Editing a minibinder against a Reichenbachiella Hsp90 activator homolog

The starting design is an 83-residue helical minibinder that rests its first and third helices against strands and loops of its target, the Activator of Hsp90 ATPase homolog 1-like protein from Reichenbachiella. All structures and outcomes here come from computed models of the interface, not from experiments.

Target sequence, possibly one domain of the protein: MKRLEKKYLVKTNEKLFYEALTNQANVSQWSGASAIMHEEAGTAFSLWGGSIVGINTKVARNQLVQQWKEKNWANYSKVSFEWKAGEEGLEVYLIHTDIPDGSFQNIKRGWDEHYMNPLITWLESNNL

Starting binder sequence: HKTVIEVYLEYAQKIQDAEQAGEDELVLQNVIELVDIYEEMYENGEITKKQLMNLIQHIIAVLGKYLGGYLDKLEELLKKLAQ

A model of the two together, with the target as the first chain:
Amino acid sequence: MKRLEKKYLVKTNEKLFYEALTNQANVSQWSGASAIMHEEAGTAFSLWGGSIVGINTKVARNQLVQQWKEKNWANYSKVSFEWKAGEEGLEVYLIHTDIPDGSFQNIKRGWDEHYMNPLITWLESNNL
Amino acid sequence: HKTVIEVYLEYAQKIQDAEQAGEDELVLQNVIELVDIYEEMYENGEITKKQLMNLIQHIIAVLGKYLGGYLDKLEELLKKLAQ
Repeated sequence: MKRLEKKYLVKTNEKLFYEALTNQANVSQWSGASAIMHEEAGTAFSLWGGSIVGINTKVARNQLVQQWKEKNWANYSKVSFEWKAGEEGLEVYLIHTDIPDGSFQNIKRGWDEHYMNPLITWLESNNL
Repeated sequence: HKTVIEVYLEYAQKIQDAEQAGEDELVLQNVIELVDIYEEMYENGEITKKQLMNLIQHIIAVLGKYLGGYLDKLEELLKKLAQ
């Protein structure tokens, strides 16, 4: 099992970032695919038409924690987002643990290519 | 006493195992059991109406091909909950 950590600086605010991750319509827009998402702990979610599925384990003003897996994985992994306002923008911290060894390089690349880059582009293009 | 998160994860595993084994009827059986447990938890005040509706929407979106006639029951349940 593998772990990754990433840090981002995003020109957005706490509320807009929260809504980008937890509002179903917003998730569908920035990801470009079908999503199910709700802002309560204990709610199931899906991304990219079910390619990623899981359940929200913590949903708070500055934190999102999920049990998270690709459809073909044997076990769930854990995704943790934390964010805080800083002088140069929103500081976003991503931790992803329990990643299958065989999937690690694809997951590492996919966080930037399929998740964070589209999300950041959408936030910085559409909102203040 | 199992939390809603533990129930979801337990049944998600059972459903995946049945899918990978090609056992479509077992997939549906586990989906029905999961929904039944969620309904009981809702009736007991352990989860919200939104959490129950979210599960049903998630099942339809991700597992729709397995549902057959059960889909009609899930859609009826969603209508009832939306009132």

On the binder's first helix, Ile5, Tyr8 and Leu9 gather around target Ile55, Ala12 meets target Tyr76, and Gln16 hydrogen-bonds to target Lys69 and the backbone of Trp73. Binder Thr48, in a loop, hydrogen-bonds to target Glu40. On the third helix, Gln51 and Asn54 bond to the target backbone at Ala41 and Ala44, respectively, while His58, Ala61 and Val62 cover a nonpolar patch formed by target Ile36, Ala44 and Val53. Each mutant is made from, and compared with, the best design so far, called the template.

Y8I+Q51I ranks worse than the starting design, which remains the template. Binder Tyr8 lies across target Ala44, Gly54 and Ile55, whereas Ile8 reaches only Ile55. Binder Ile51 touches target Glu40 but has no amide with which to keep the hydrogen bond to Ala41. Either loss could matter, and this mutant cannot separate them.

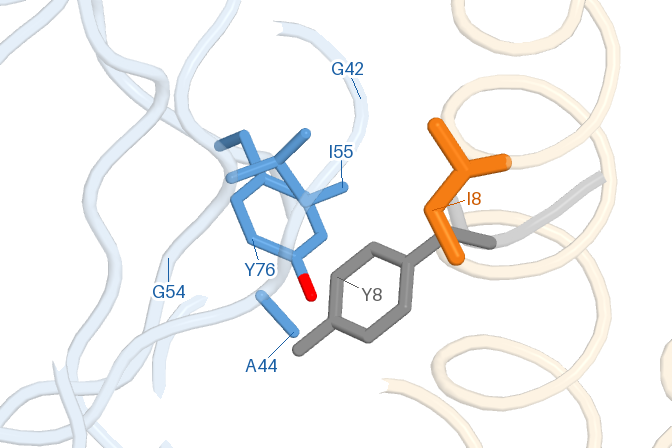
Y8I is shown with the old side chain in gray, the new one in orange, and target residues including Ala44, Gly54 and Ile55 in blue. In every panel, a dashed line is a polar contact in that particular model; the discussion ignores those that don't recur across predictions.

H58Y outperforms the template in silico by a wide margin and takes its place. Binder His58 contacts target Ala44 and Val53, and tyrosine keeps both while extending to Phe45 and Ser46. Binder Lys50 also comes to rest against target His38. The larger ring probably helps by covering more of the strand surface without giving up what histidine already covers.

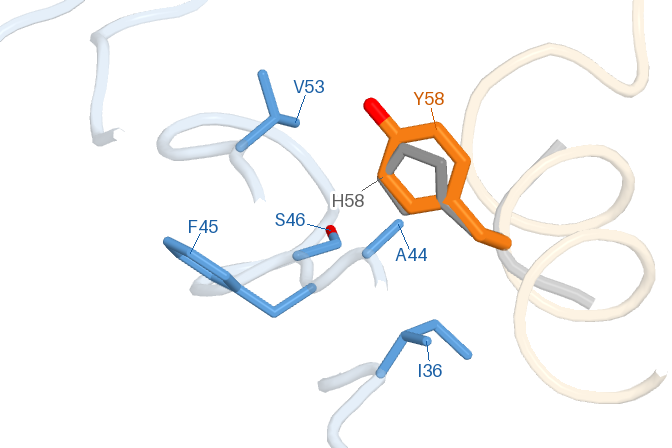
H58Y is shown with target Ala44, Phe45, Ser46 and Val53.

K50L is predicted to be harmless but no improvement, so the template keeps its lysine. On the third helix, leucine preserves the contact with target His38 and adds one with Glu40. A nonpolar side chain may gain little beside these polar loop residues, so an added contact need not mean a better design.

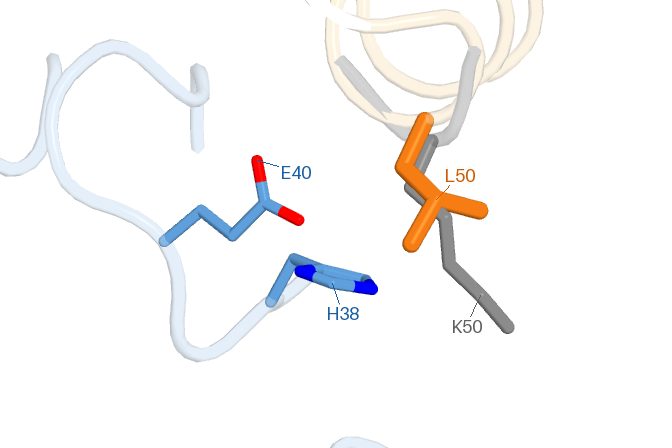
K50L is shown beside target His38 and Glu40.

Q16M+N54L scores far below the template and is dropped. Binder Met16 still touches target Lys69, but the hydrogen bonds to that lysine and to the Trp73 backbone are gone. Binder Leu54 lies against target His38 and Thr43 and loses the bond to the Ala44 backbone. A new bond from binder Gln13 to the backbone of target Ala74 does not compensate. Removing the amides plausibly leaves polar target groups without partners, though each edit's share is unknown.

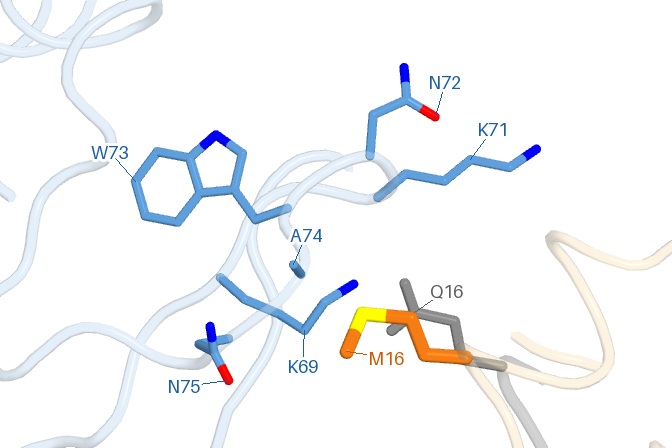
Q16M is shown with target Lys69, Trp73 and neighboring loop residues.

Y58L underperforms the template in silico, and Tyr58 stays. Leucine retains target Ala44, Phe45 and Ser46 but exchanges Val53 for Ile36. Among other shifts, binder Gln16 loses its bond to the target Trp73 backbone, while binder Gln13 gains one to target Lys69. Of histidine, leucine and tyrosine, only tyrosine spans from Phe45 and Ser46 to Val53, which may explain its advantage.

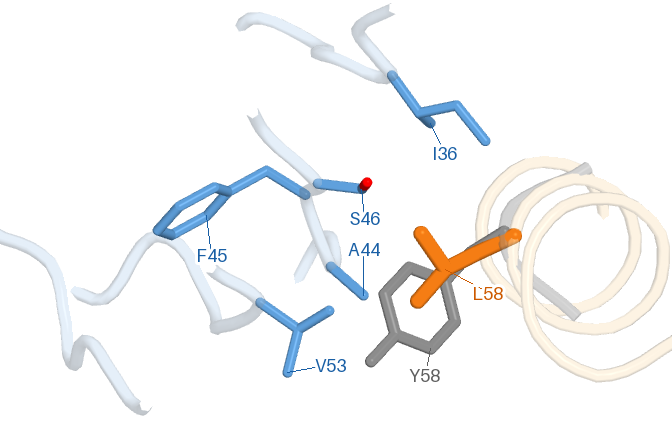
Y58L is shown among target Ile36, Ala44, Phe45, Ser46 and Val53.

Y8I, now on its own, ranks worse than the template and is not kept. Isoleucine touches target Gly42 and Ile55 but gives up Ala44 and Gly54, along with the hydrogen bond that Tyr8 makes to the Gly54 backbone in this template. Nearby, binder Ile5 loses target Ile55 and Thr57, and binder Leu9 loses target Tyr76, although some new contacts form elsewhere. Glycine leaves a strand's backbone exposed, and a flat ring probably covers that spot better than a short, branched chain.

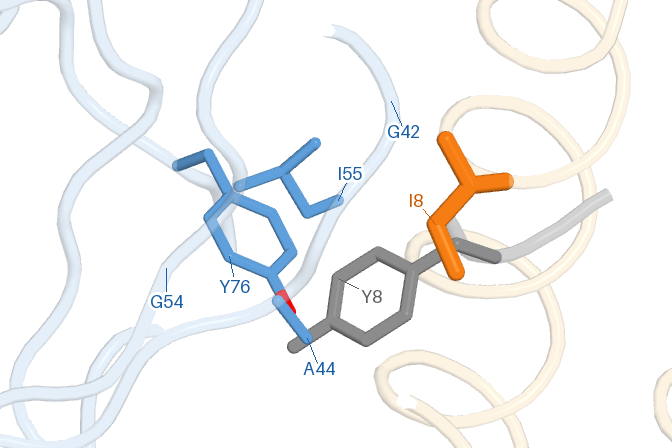
Y8I is shown with target Gly42, Ala44, Gly54 and Ile55.

Y8R+A61L is predicted to be very harmful and is set aside. The binder cannot be placed reliably on the target, so there are no new contacts to interpret. Arginine would bring a charge to the nonpolar site around target Ala44 and Ile55, and leucine would add bulk where binder Ala61 meets target Ile36, but both explanations are conjecture.

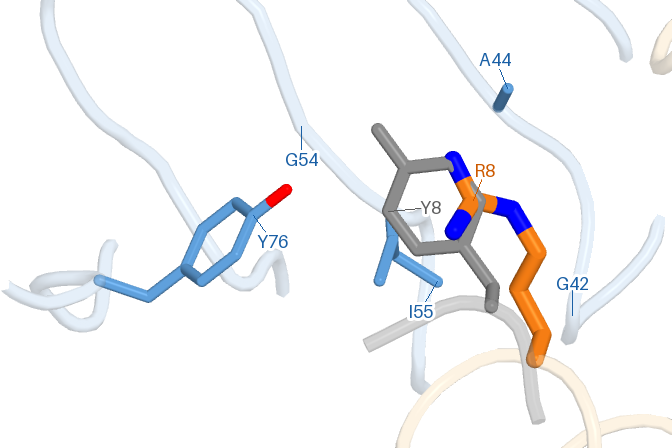
Y8R is shown with target Ala44, Gly54, Ile55 and Tyr76.

L9V+Q13K ranks far worse, leaving the template unchanged. Binder Leu9 bridges target Ile55, Gln67 and Tyr76, while the shorter valine reaches only Tyr76. One helical turn away, Gln13 merely grazes target Ala74, and Lys13 finds no lasting partner. The lost reach at position 9 looks the likelier cause, but an effect of the added charge cannot be excluded.

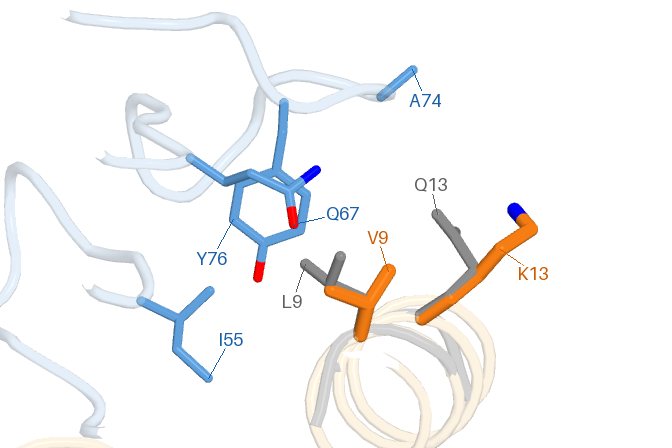
L9V+Q13K is shown with target Ile55, Gln67, Ala74 and Tyr76.

I5T scores below the template and is discarded. Near the start of the first helix, Ile5 contacts target Gly42, Ile55 and Thr57. Threonine holds only Ile55, and binder Tyr8 loses its hydrogen bond to target Gly54. Threonine branches as isoleucine does but is smaller and more polar, so it probably fills this site less well.

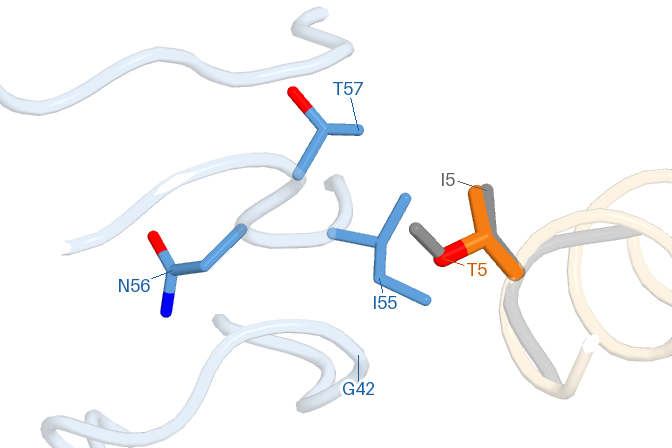
I5T is shown beside target Gly42, Ile55 and Thr57.

L9F falls far below the template in silico, so Leu9 is retained. Modelling gives no dependable arrangement of the complex, and contacts therefore cannot explain the result. One possibility is that the space leucine occupies between target Ile55, Gln67 and Tyr76 cannot accept a larger, rigid ring.

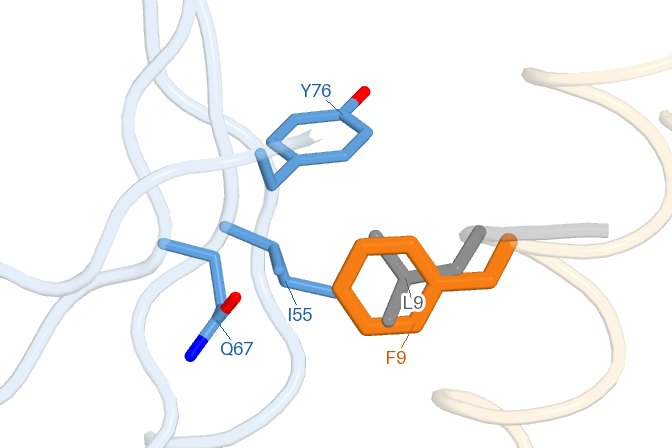
L9F is shown with target Ile55, Gln67 and Tyr76.

I5M ranks far worse than the template and is not carried forward. Methionine keeps target Ile55 and Thr57 but loses Gly42. The disturbance spreads along the helix, as binder Tyr8 parts from target Gly54 and binder Leu9 from target Gln67. Together with the threonine result, this suggests that the site favors isoleucine's compact nonpolar shape, which may also help seat its neighbors.

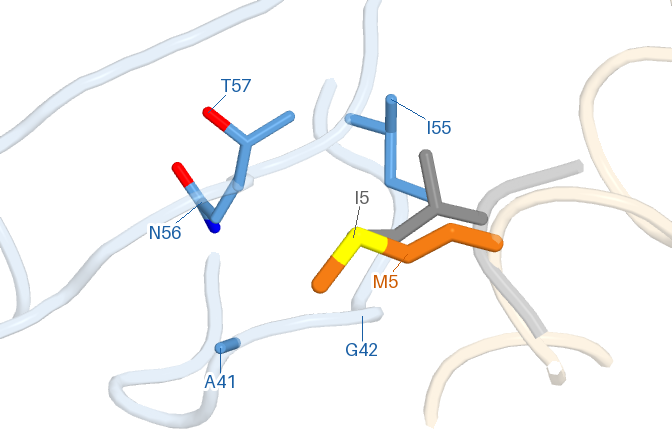
I5M is shown with target Ala41, Gly42, Ile55 and Thr57.

Y8F+E75K scores above the template, and both edits join H58Y in the new one. Binder Phe8 covers target Ala44, Gly54 and Ile55 as tyrosine does, but lacks the hydroxyl that bonds to the Gly54 backbone. Position 75, on the binder's fourth helix, makes no persistent contact with the target as either glutamate or lysine. The ring thus seems to matter more than the hydrogen bond, but the contacts do not explain the gain, and neither edit can claim it alone.

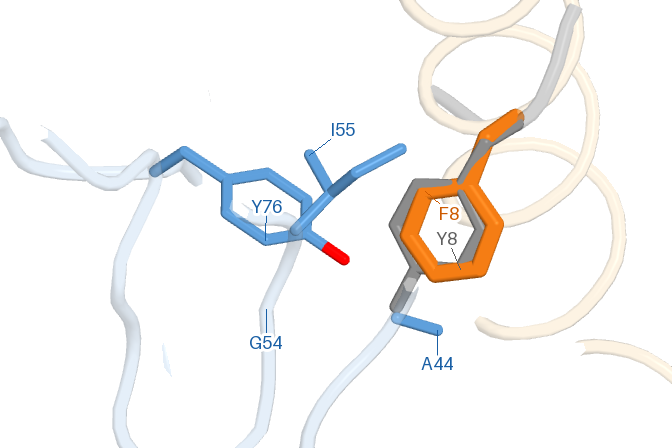
Y8F is shown with target Ala44, Gly54, Ile55 and Tyr76.

E19G+A61I is predicted to be strongly harmful, and the template stands. Binder Glu19 only brushes target Lys71, a contact that glycine loses, while binder Ile61 meets target Ile36 just as alanine does. These small differences do not account for so large a drop. Glycine may destabilize the first helix, or isoleucine may crowd the interface at the third.

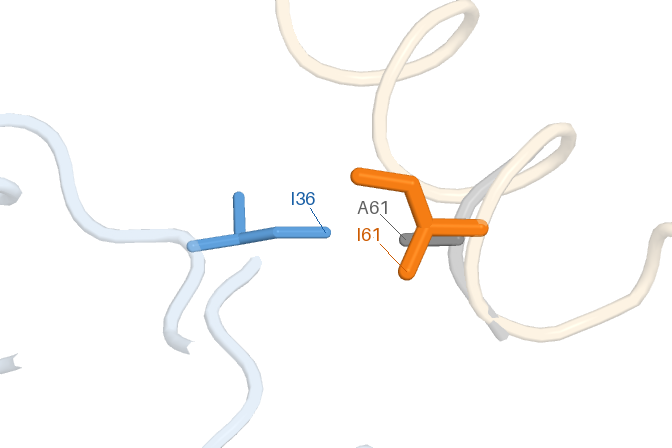
A61I is shown next to target Ile36.

A12Y greatly underperforms the template in silico and is rejected. Binder Ala12 touches only target Tyr76, whereas tyrosine also reaches Val53 and Lys69. Target Lys71 even gains a backbone hydrogen bond with binder Gln16 and a salt bridge with binder Glu19. The added contacts give no reason for the decline. Perhaps a small residue here lets the helix sit close, and a large ring fits only with strain.

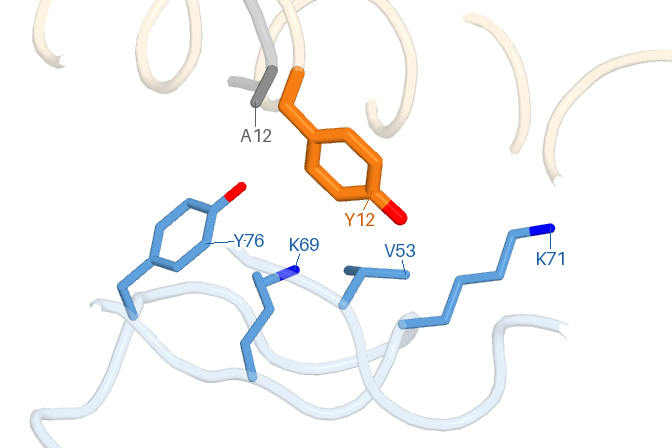
A12Y is shown among target Val53, Lys69, Lys71 and Tyr76.

K50S ranks better and becomes part of the template. Before the edit, binder Lys50 makes only a glancing contact with target Glu40, whereas serine settles against target His38. Leucine also reaches His38 in an earlier template without benefit, so that contact alone is an unlikely explanation. A small polar side chain may simply suit this polar loop better than a long or oily one.

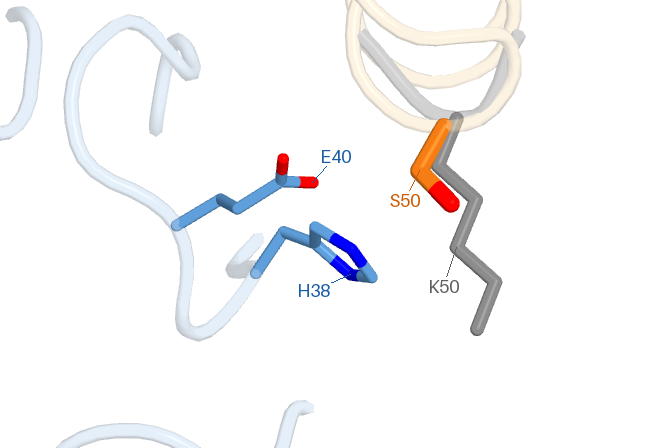
K50S is shown beside target His38 and Glu40.

L9I+Q51R scores far below the template, and neither edit is kept. Binder Ile9 holds target Ile55 and Tyr76 but loses Gln67, as valine does. Binder Arg51 preserves the bond to the target Ala41 backbone and adds a salt bridge with Glu40, while binder Ser50 loses target His38. Branching close to the backbone may fit poorly at position 9, or arginine may unsettle the loop contacts. In either case, the salt bridge does not rescue the pair.

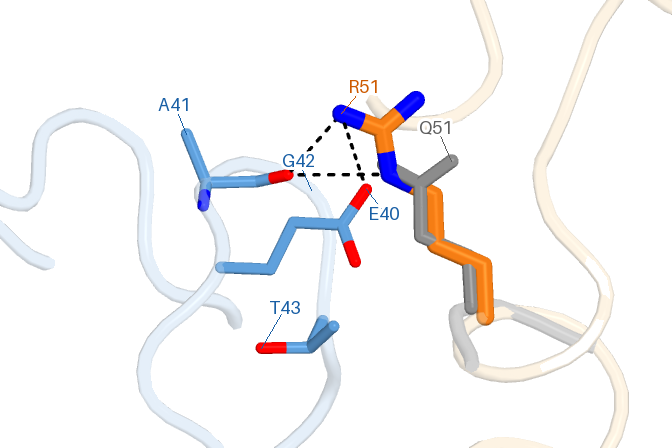
Q51R is shown with target Glu40, Ala41, Gly42 and Thr43.

The best design overall is Y8F+K50S+H58Y+E75K, which ranks far better than the start and has a confidently predicted interface.

Final binder sequence: HKTVIEVFLEYAQKIQDAEQAGEDELVLQNVIELVDIYEEMYENGEITKSQLMNLIQYIIAVLGKYLGGYLDKLKELLKKLAQ

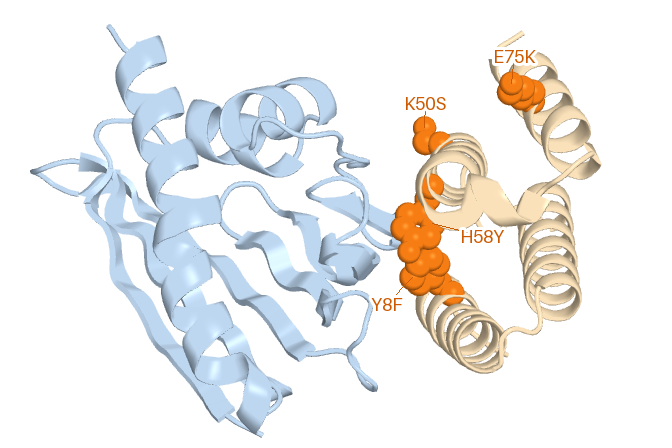
The whole final complex is shown with the target in pale blue, the binder in pale orange, and the side chains that differ from the start as orange spheres.

Against this target, the predictions favor aromatic rings over the strands: binder Tyr58 across target Ala44, Phe45, Ser46 and Val53, and binder Phe8 over Ala44, Gly54 and Ile55. Around target Ile55 they favor particular aliphatic shapes, isoleucine at binder position 5 and leucine at 9. Small residues are preferred at binder positions 12 and 50, alanine and serine respectively, and perhaps alanine at 61, where larger residues appear only in paired edits. The favored design also keeps binder Val62 against target Val53, along with hydrogen bonds from binder Gln16, Thr48, Gln51 and Asn54, though none of these is tested alone. The predictions argue against replacing the rings with aliphatic chains, reshaping positions 5 and 9, putting a bulky ring at 12, or exchanging the amides at 16 and 54 together for nonpolar groups.